The target is a DUF5667 domain-containing protein from the archaeal group Nitrososphaerota, possibly a single domain of a longer chain. Its site is a largely helical, strongly acidic surface with a small hydrophobic patch.

Target sequence: MIITKRAWTVYIAIILAPTAIYDLKNGYAQNGYTHENETNQTEVKSNKYVEYLQNTRNLLNQSLAEYKNANFTGAEELAITAYLDNFEYVEHQIEKNGSHSLVEDIEHMMREKLRDMIKEKASQTDVYLHINATDAKLVEAINLVNGTK

Starting binder, a 93-residue minibinder: MSESQRRANRALLREARRLAGRPGVPLDAATRRALNEATERIVRMPGVSLAAKIAALRIILSAVPKEDPDGSGKDRRLRRRIRARIAELSAAQ

Here is the predicted structure of the unmutated complex.
Amino acid sequence: MIITKRAWTVYIAIILAPTAIYDLKNGYAQNGYTHENETNQTEVKSNKYVEYLQNTRNLLNQSLAEYKNANFTGAEELAITAYLDNFEYVEHQIEKNGSHSLVEDIEHMMREKLRDMIKEKASQTDVYLHINATDAKLVEAINLVNGTK
Amino acid sequence: MSESQRRANRALLREARRLAGRPGVPLDAATRRALNEATERIVRMPGVSLAAKIAALRIILSAVPKEDPDGSGKDRRLRRRIRARIAELSAAQ
Repeated sequence: MIITKRAWTVYIAIILAPTAIYDLKNGYAQNGYTHENETNQTEVKSNKYVEYLQNTRNLLNQSLAEYKNANFTGAEELAITAYLDNFEYVEHQIEKNGSHSLVEDIEHMMREKLRDMIKEKASQTDVYLHINATDAKLVEAINLVNGTK
Repeated sequence: MSESQRRANRALLREARRLAGRPGVPLDAATRRALNEATERIVRMPGVSLAAKIAALRIILSAVPKEDPDGSGKDRRLRRRIRARIAELSAAQ
């Protein structure tokens, strides 16, 4: 059944590039053990907020990899998953540990700027630099929430 | 899944991206209303997979700010509605 009537017929979509259909249940974002490659932060392994932040970092790196392969739909989906399924669950904890500005910075960098860069097809270099800057903020967040219950 | 359903799924996701607009732009009342109406239509949409409905709603959700600029709570309420619909669809899978 086609979506009809006012709202859908007003929103004519023009498709300029191939898109991929994502099955959010495929679980590719949960494939890795998040702390296996962190050699100097053993106490961090027990903290669920650190796990969410490490997942965020991993998904952003995967988003960059998809972006380099010109899979812009996949890059966007991974960025959305990084934010909605991971970072968003840690925001309150970061604020509770005293940094409203860090939450606002990361939210702006992930939800707004990265998404805009992908939609506008910014250069791979610009996206790489932005993801690295975002990653540095996520490391700050990890250090901030480390040791919380 | 049929080729017709795959096409409908792709069309839905393209429309969700269009409706979400630029993520850094504050929502006005007309846009909030359109996103709310689209959310309800997506939930009831025939011919698309549950996974495509969920993906489309996640695209829309990611474009709604967590905090209203004027403190009215309208964006927060819209986000809560979209999350509730995603949860309902996820439970149906």

All structures here are computed, and every verdict on binding is a prediction from the modeled interface, not a measurement. Throughout, swapped residues belong to the binder and their contact partners to the target. At the start, the binder's third helix lies across the target's Ile80 and Leu84, while its arginines and a lysine pair with the surrounding carboxylates.

The first mutant is R6Y/K66H/Q93W. Arg6 has no steady partner and Gln93 grazes the target's Lys25, whereas the loop residue Lys66 lies against Glu88 and Glu107 and forms a salt bridge with Glu91. Predicted affinity falls sharply. No reliable pose emerges, but a shorter, mostly neutral histidine plausibly serves this acidic cluster less well than lysine.

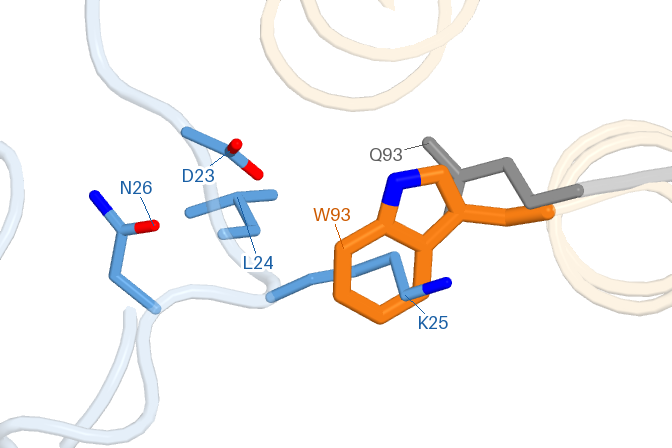
Q93W overlaid on the earlier pose near target Asp23, Leu24, Lys25 and Asn26, with old side chains gray, new ones orange and target residues blue in all close-ups. Only one of the repeated predictions is pictured each time, with dashes for its possible hydrogen bonds; the discussion ignores those that don't recur across predictions.

In R17K/R41A/I59R/V64S, Arg17 of the first helix is the one firm contact, pairing with the target's Glu76. Ile59 brushes Ile80 and Arg115, Val64 brushes Arg111, and Arg41 is free. The mutant underperforms in silico. Its placement is uncertain; lysine's shorter reach, or a new positive charge near Arg115, could be responsible.

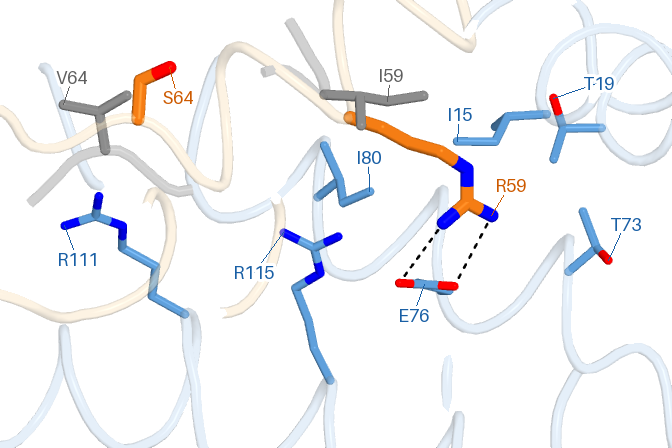
I59R and V64S with target residues including Ile80, Arg111 and Arg115.

R17Q/R22Y/A55V replaces two arginines, Arg17 facing the target's Glu76 and the loop residue Arg22 bridging Asp116 and Glu120, along with the unengaged Ala55. These swaps are predicted to weaken binding. The model cannot settle on a pose, consistent with neutral side chains being unable to replace the salt bridges.

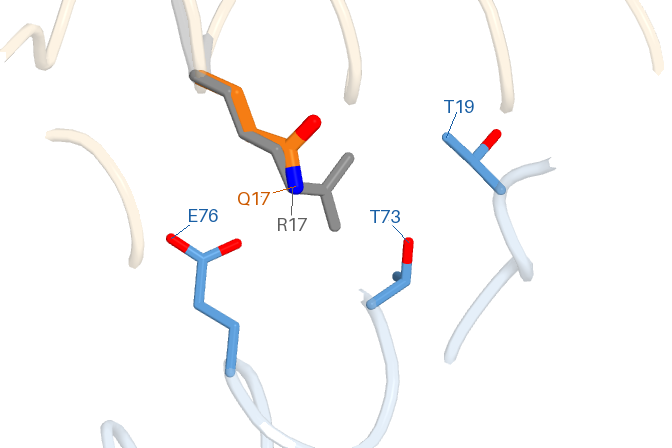
R17Q overlaid on the earlier pose, with target Thr19, Thr73 and Glu76.

R17H/R18K/R83M alters the partner of Glu76, its free neighbor Arg18, and Arg83, which reaches from the fourth helix to the target's Glu88. The complex is predicted to be greatly destabilized. No dependable geometry is available, though losing charge pairs at two separate places is a likely cause.

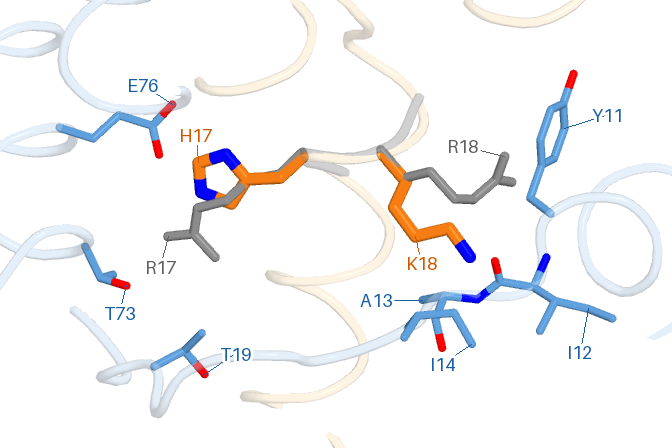
R17H and R18K overlaid on the earlier pose, with target residues including Tyr11, Thr73 and Glu76.

R18Q/E37I/A63S involves little of the interface: Arg18 and Glu37 lack steady partners, and Ala63 only skims the target's Arg111. The mutant is inferior by the score. It cannot be placed with confidence, and the original contacts do not explain the loss.

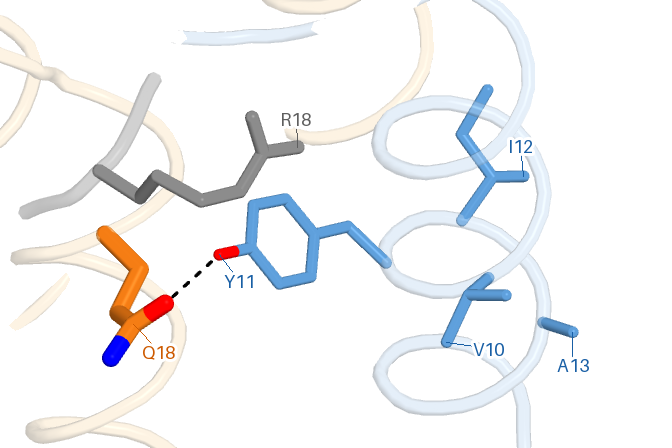
R18Q beside target Val10, Tyr11, Ile12 and Ala13.

L13E/R18D/E37I changes the same two unengaged positions, plus Leu13, which rests on the target's Ile21. Predicted affinity falls. The pose is unresolved, but two new carboxylates on the first helix, one replacing a hydrophobic contact, probably suit an acidic target poorly.

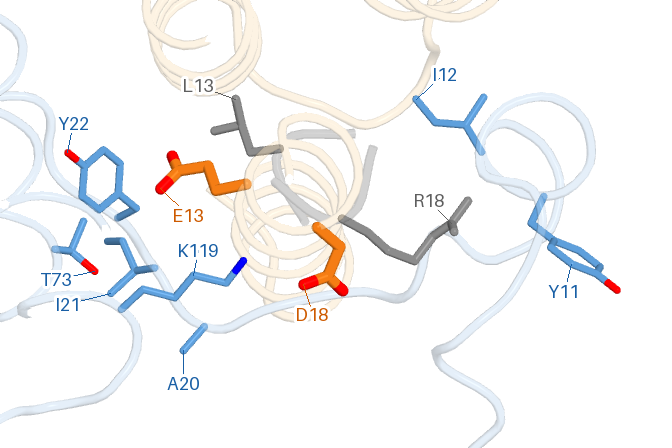
L13E and R18D with target residues including Tyr11, Ile12 and Ile21.

Next comes R58K/E67K/R81K/I82L. Arg58, on the third helix, hydrogen-bonds to the target's Thr81, leans on Leu84 and pairs with Asp85; the other three have no steady contacts. This mutant outperforms the starting binder in silico and becomes the best design so far, carrying all four swaps forward. In a shifted pose, Lys58 keeps Leu84 and Asp85 but loses the hydrogen bond, Lys67 just reaches Glu104, and the binder's Arg17 gains contact with Thr73. Lys81 and Leu82 stay unengaged. The charge reversal at 67 may help near the target's glutamates, though no swap is tested alone.

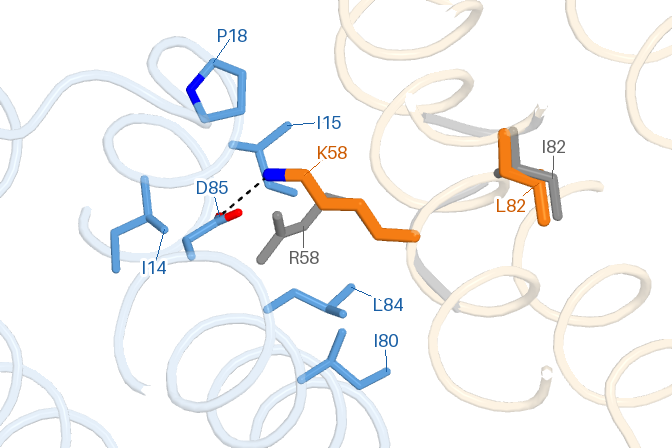
R58K and I82L, with the old binder overlaid on the new pose, and target residues including Ile80, Leu84 and Asp85.

On this background, R10S/R22P/R83T/S90V replaces Arg22 and Arg83, paired with the target's Asp116 and Glu88 respectively, and the unengaged Arg10 and Ser90. Binding is predicted to weaken severely. No trustworthy pose results. Both salt bridges are forfeited, and proline may also constrain the loop unfavorably.

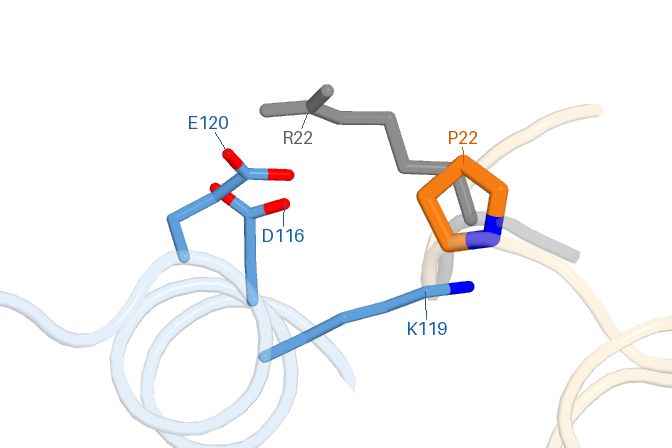
R22P overlaid on the earlier pose, with target Asp116, Lys119 and Glu120.

In R10N/P23R/A55E/V64I, Pro23 sits against the target's Glu112, Arg115 and Asp116, Val64 grazes Arg111, and Arg10 and Ala55 are free. The mutant underperforms the best design so far in silico. It adopts a different pose, where Arg23 pairs with Glu112 and Asp116, the backbone of Ile64 hydrogen-bonds to Arg111, and Asn10 skims the loop around Lys25. However, Arg23 also lies near Arg115, and Glu55 near Glu77, so like-charge repulsion may outweigh the gains.

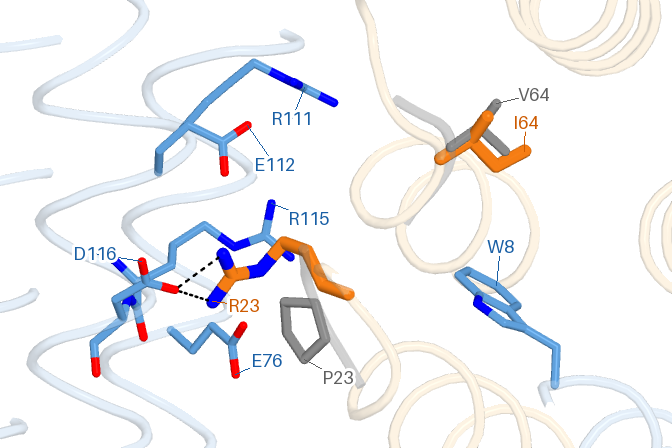
P23R and V64I, with the old binder overlaid on the new pose, and target residues including Arg111, Glu112, Arg115 and Asp116.

R10E/N36Y/S90R changes three residues without steady target contacts, on the first, second and fourth helices. Predicted affinity rises substantially, and this becomes the best design so far, with all three swaps retained. Arg90 bridges the target's Asp23 and Asp85, Glu10 rests against Thr19, and Tyr36 remains free. As the pose shifts, the binder's Lys58 hydrogen-bonds to Thr81 and its Arg83 to Tyr89. A long cationic side chain linking two aspartates is an attractive explanation, although its share is not isolated.

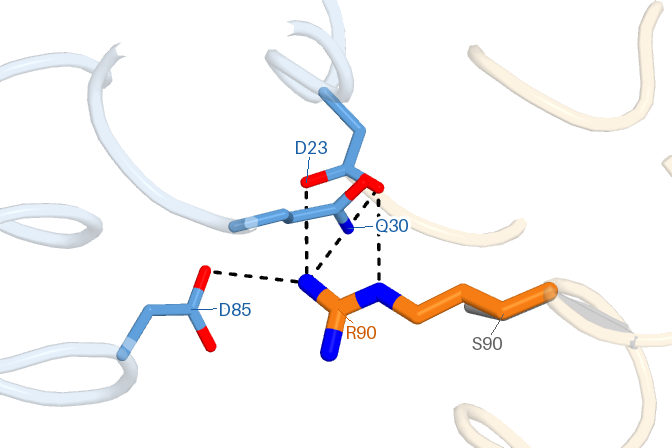
S90R, with the old binder overlaid on the new pose, and target Asp23, Gln30 and Asp85.

G24R/S62W/R83M reaches the center of the site. Ser62 sits against the target's Ile80 and hydrogen-bonds to Arg115 and, through its backbone, Arg111. Arg83 bonds to Glu88, Tyr89 and the Leu84 backbone, while Gly24 skims Glu112. The mutant is far inferior by the score. Trp62 spreads over Ala79, Ile80 and both arginines, but Met83 and Arg24 find no partners. The pose shifts, and the binder's Pro23 leaves Glu112, though its Lys66 now pairs with Glu88. The extra bulk apparently cannot make up for Arg83's polar network.

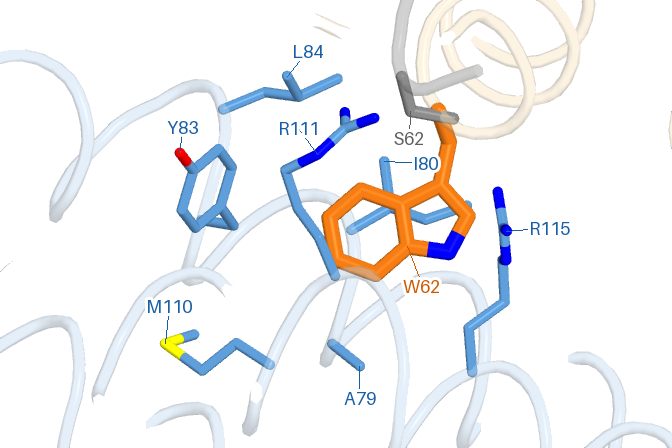
S62W with target residues including Ala79, Ile80, Arg111 and Arg115.

R17K/L61F/K66I/R83K alters four contact residues. Arg17 now touches the target's Thr73 and pairs with Glu76 and Glu77, Leu61 lies on Leu84, Lys66 meets Glu88 and Glu91, and Arg83 holds its network around Glu88. Together the swaps are predicted to destabilize the complex markedly. The binder has no well-defined placement. Isoleucine drops a charge, and lysine may not reproduce arginine's ability to engage several partners at once.

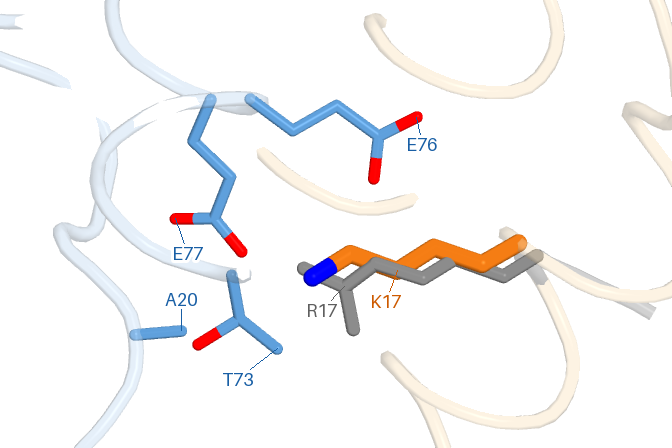
R17K overlaid on the earlier pose, with target Ala20, Thr73, Glu76 and Glu77.

R44K/L50D/D75N changes one residue on each of the last three helices, none with a steady target partner. Predicted affinity is essentially unchanged, and the swaps are not kept. The new side chains are equally unengaged, which suggests some tolerance away from the interface.

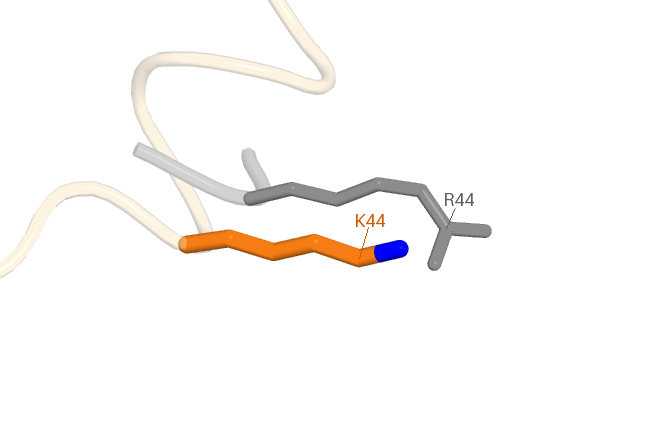
R44K, with no target residue close enough to be drawn.

R17Q/K58T/R79Y/R83F replaces four basic residues. Arg17 pairs with the target's Glu76 and Glu77, Lys58 with Asp23 and Asp85 while touching Thr81 and Leu84, and Arg79 and Arg83 both with Glu88. The mutant underperforms badly in silico. No credible pose is found, probably because so much of the charge complementarity disappears at once.

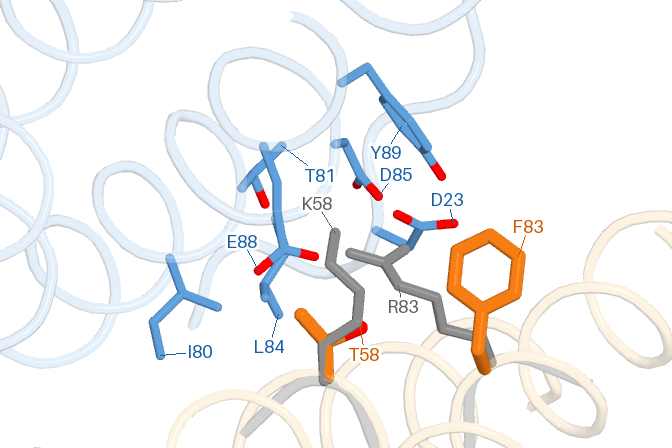
K58T and R83F overlaid on the earlier pose, with target residues including Asp23, Thr81, Asp85 and Glu88.

S62Y/R79I/R83D/R90N combines a swap at Ser62, beside the target's Ile80, with swaps of the fourth-helix arginines that hold Glu88, Asp23 and Asp85. Predicted affinity drops steeply. Tyr62 contacts Ile80, Tyr83, Arg111 and Arg115 and hydrogen-bonds to the Met110 backbone, but the other three new residues have no steady partners. The pose shifts and the binder's Lys58 loses its bond to Thr81. Its Lys66 gains a salt bridge to Glu88, seemingly too little to replace the fourth helix's contribution.

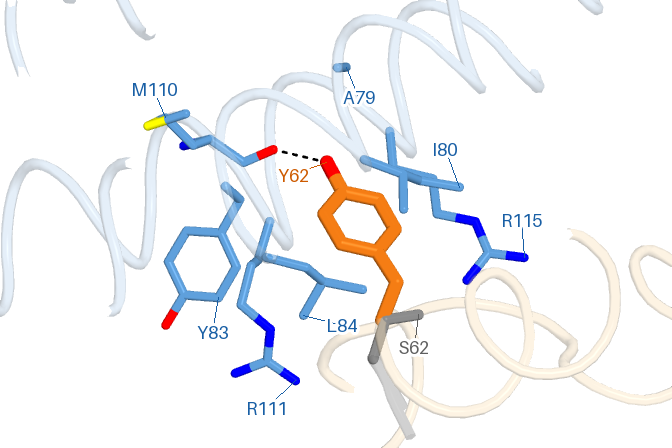
S62Y with target residues including Ile80, Tyr83, Met110 and Arg115.

E10R/S62F/K66R/R90S restores the starting residues at 10 and 90, which currently contact the target's Thr19 and the Asp23–Asp85 pair. It also changes Ser62, bonded to Arg111 and Arg115, and Lys66, paired with Glu91. Binding is predicted to be much weaker. Phe62 covers Ile80, Tyr83 and Leu84, and Arg66 pairs with Glu91, Glu95 and Glu107. Yet Arg10 and Ser90 are unengaged, and the shifted binder loses its hydrogen bonds to Thr81 and Tyr89. The reversions may account for much of the loss, leaving the other two swaps hard to judge.

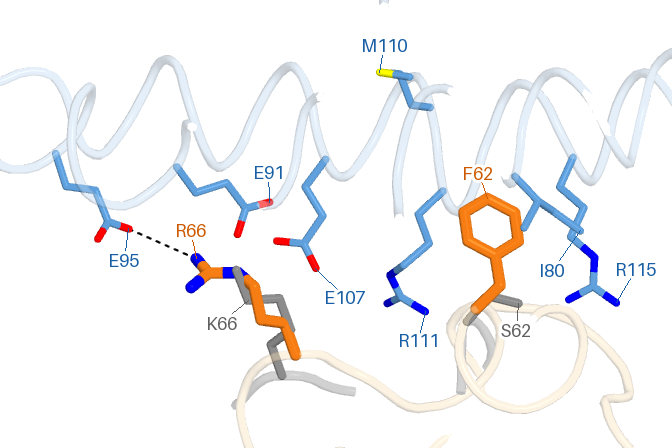
S62F and K66R with target residues including Ile80, Glu91, Glu95 and Glu107.

A55L/L61F/S62D/Q93M changes Leu61, on the target's Leu84, and Ser62, by Ile80, Arg111 and Arg115, together with the free Ala55 and Gln93. The score ranks this mutant as greatly inferior. Asp62 forms salt bridges with both arginines, Phe61 stays on Leu84, Leu55 meets Glu77 and Met93 grazes Lys25. But the pose shifts: the binder's Arg17 loses Glu77, its Arg22 loses Glu120, and its Lys58 leaves Leu84 and picks up Glu77. Larger side chains on the third helix may unseat contacts elsewhere.

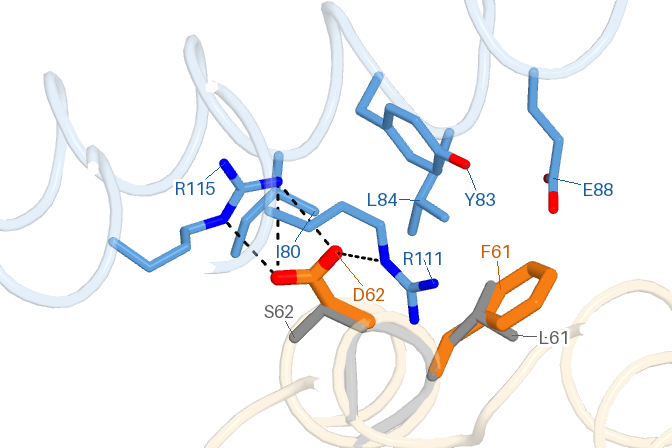
S62D and L61F, with the old binder overlaid on the new pose, and target residues including Ile80, Leu84, Arg111 and Arg115.

In P23Q/V64E/R83K/Q93D, Pro23 rests on the target's Glu112, Val64 brushes Arg111, Arg83 bonds to Leu84, Glu88 and Tyr89, and Gln93 is free. The swaps are predicted to destabilize the complex strongly. The pose is indeterminate; lysine may fail to sustain the network at 83, and two added carboxylates may be unwelcome near this acidic surface.

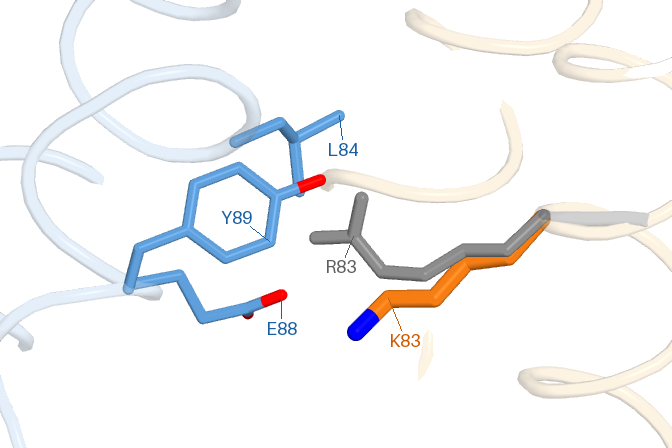
R83K overlaid on the earlier pose, with target Leu84, Glu88 and Tyr89.

The best design overall is R10E/N36Y/R58K/E67K/R81K/I82L/S90R, which far outperforms the starting binder in silico and has a confidently modeled interface.

Final sequence: MSESQRRANEALLREARRLAGRPGVPLDAATRRALYEATERIVRMPGVSLAAKIAALKIILSAVPKKDPDGSGKDRRLRRKLRARIAELRAAQ

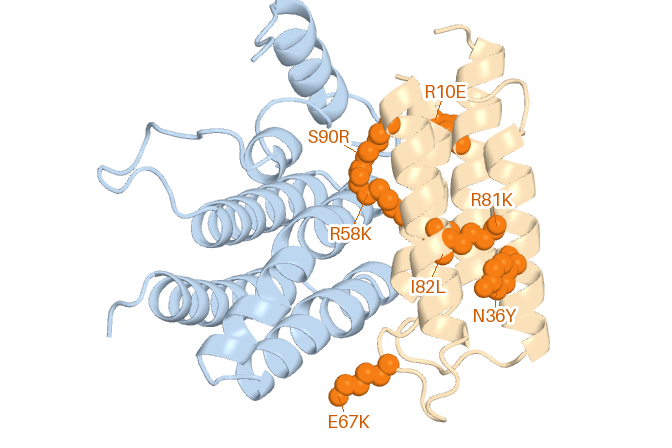
The final complex, target pale blue and binder pale orange, with side chains that differ from the start as orange spheres.

For this target, the predictions favor long, positively charged side chains around a compact center. On the binder, that means Arg17 for the target's Glu76 and Glu77, Arg22 for Asp116 and Glu120, Lys58 and Arg90 for Asp23 and Asp85, Lys66 for Glu91, Lys67 for Glu104, and Arg79 and Arg83 for Glu88. At the center, Leu61 supplies an aliphatic contact with the target's Leu84, and the small, polar Ser62 fits against Ile80 while bonding to Arg111 and Arg115. At the edges, the binder's Glu10 and Pro23 rest on Thr19 and Glu112.

The predictions disfavor removing these positive charges or placing like charges together. Every mutant that replaces Arg17 or Arg83, even with lysine, ranks lower, as does every one with an aromatic residue at 61 or 62 or aspartate at 62. Since swaps always come in groups, these are patterns and not single-residue verdicts. In the models, richer contacts at one position do not pay off when the wider network of salt bridges gives way.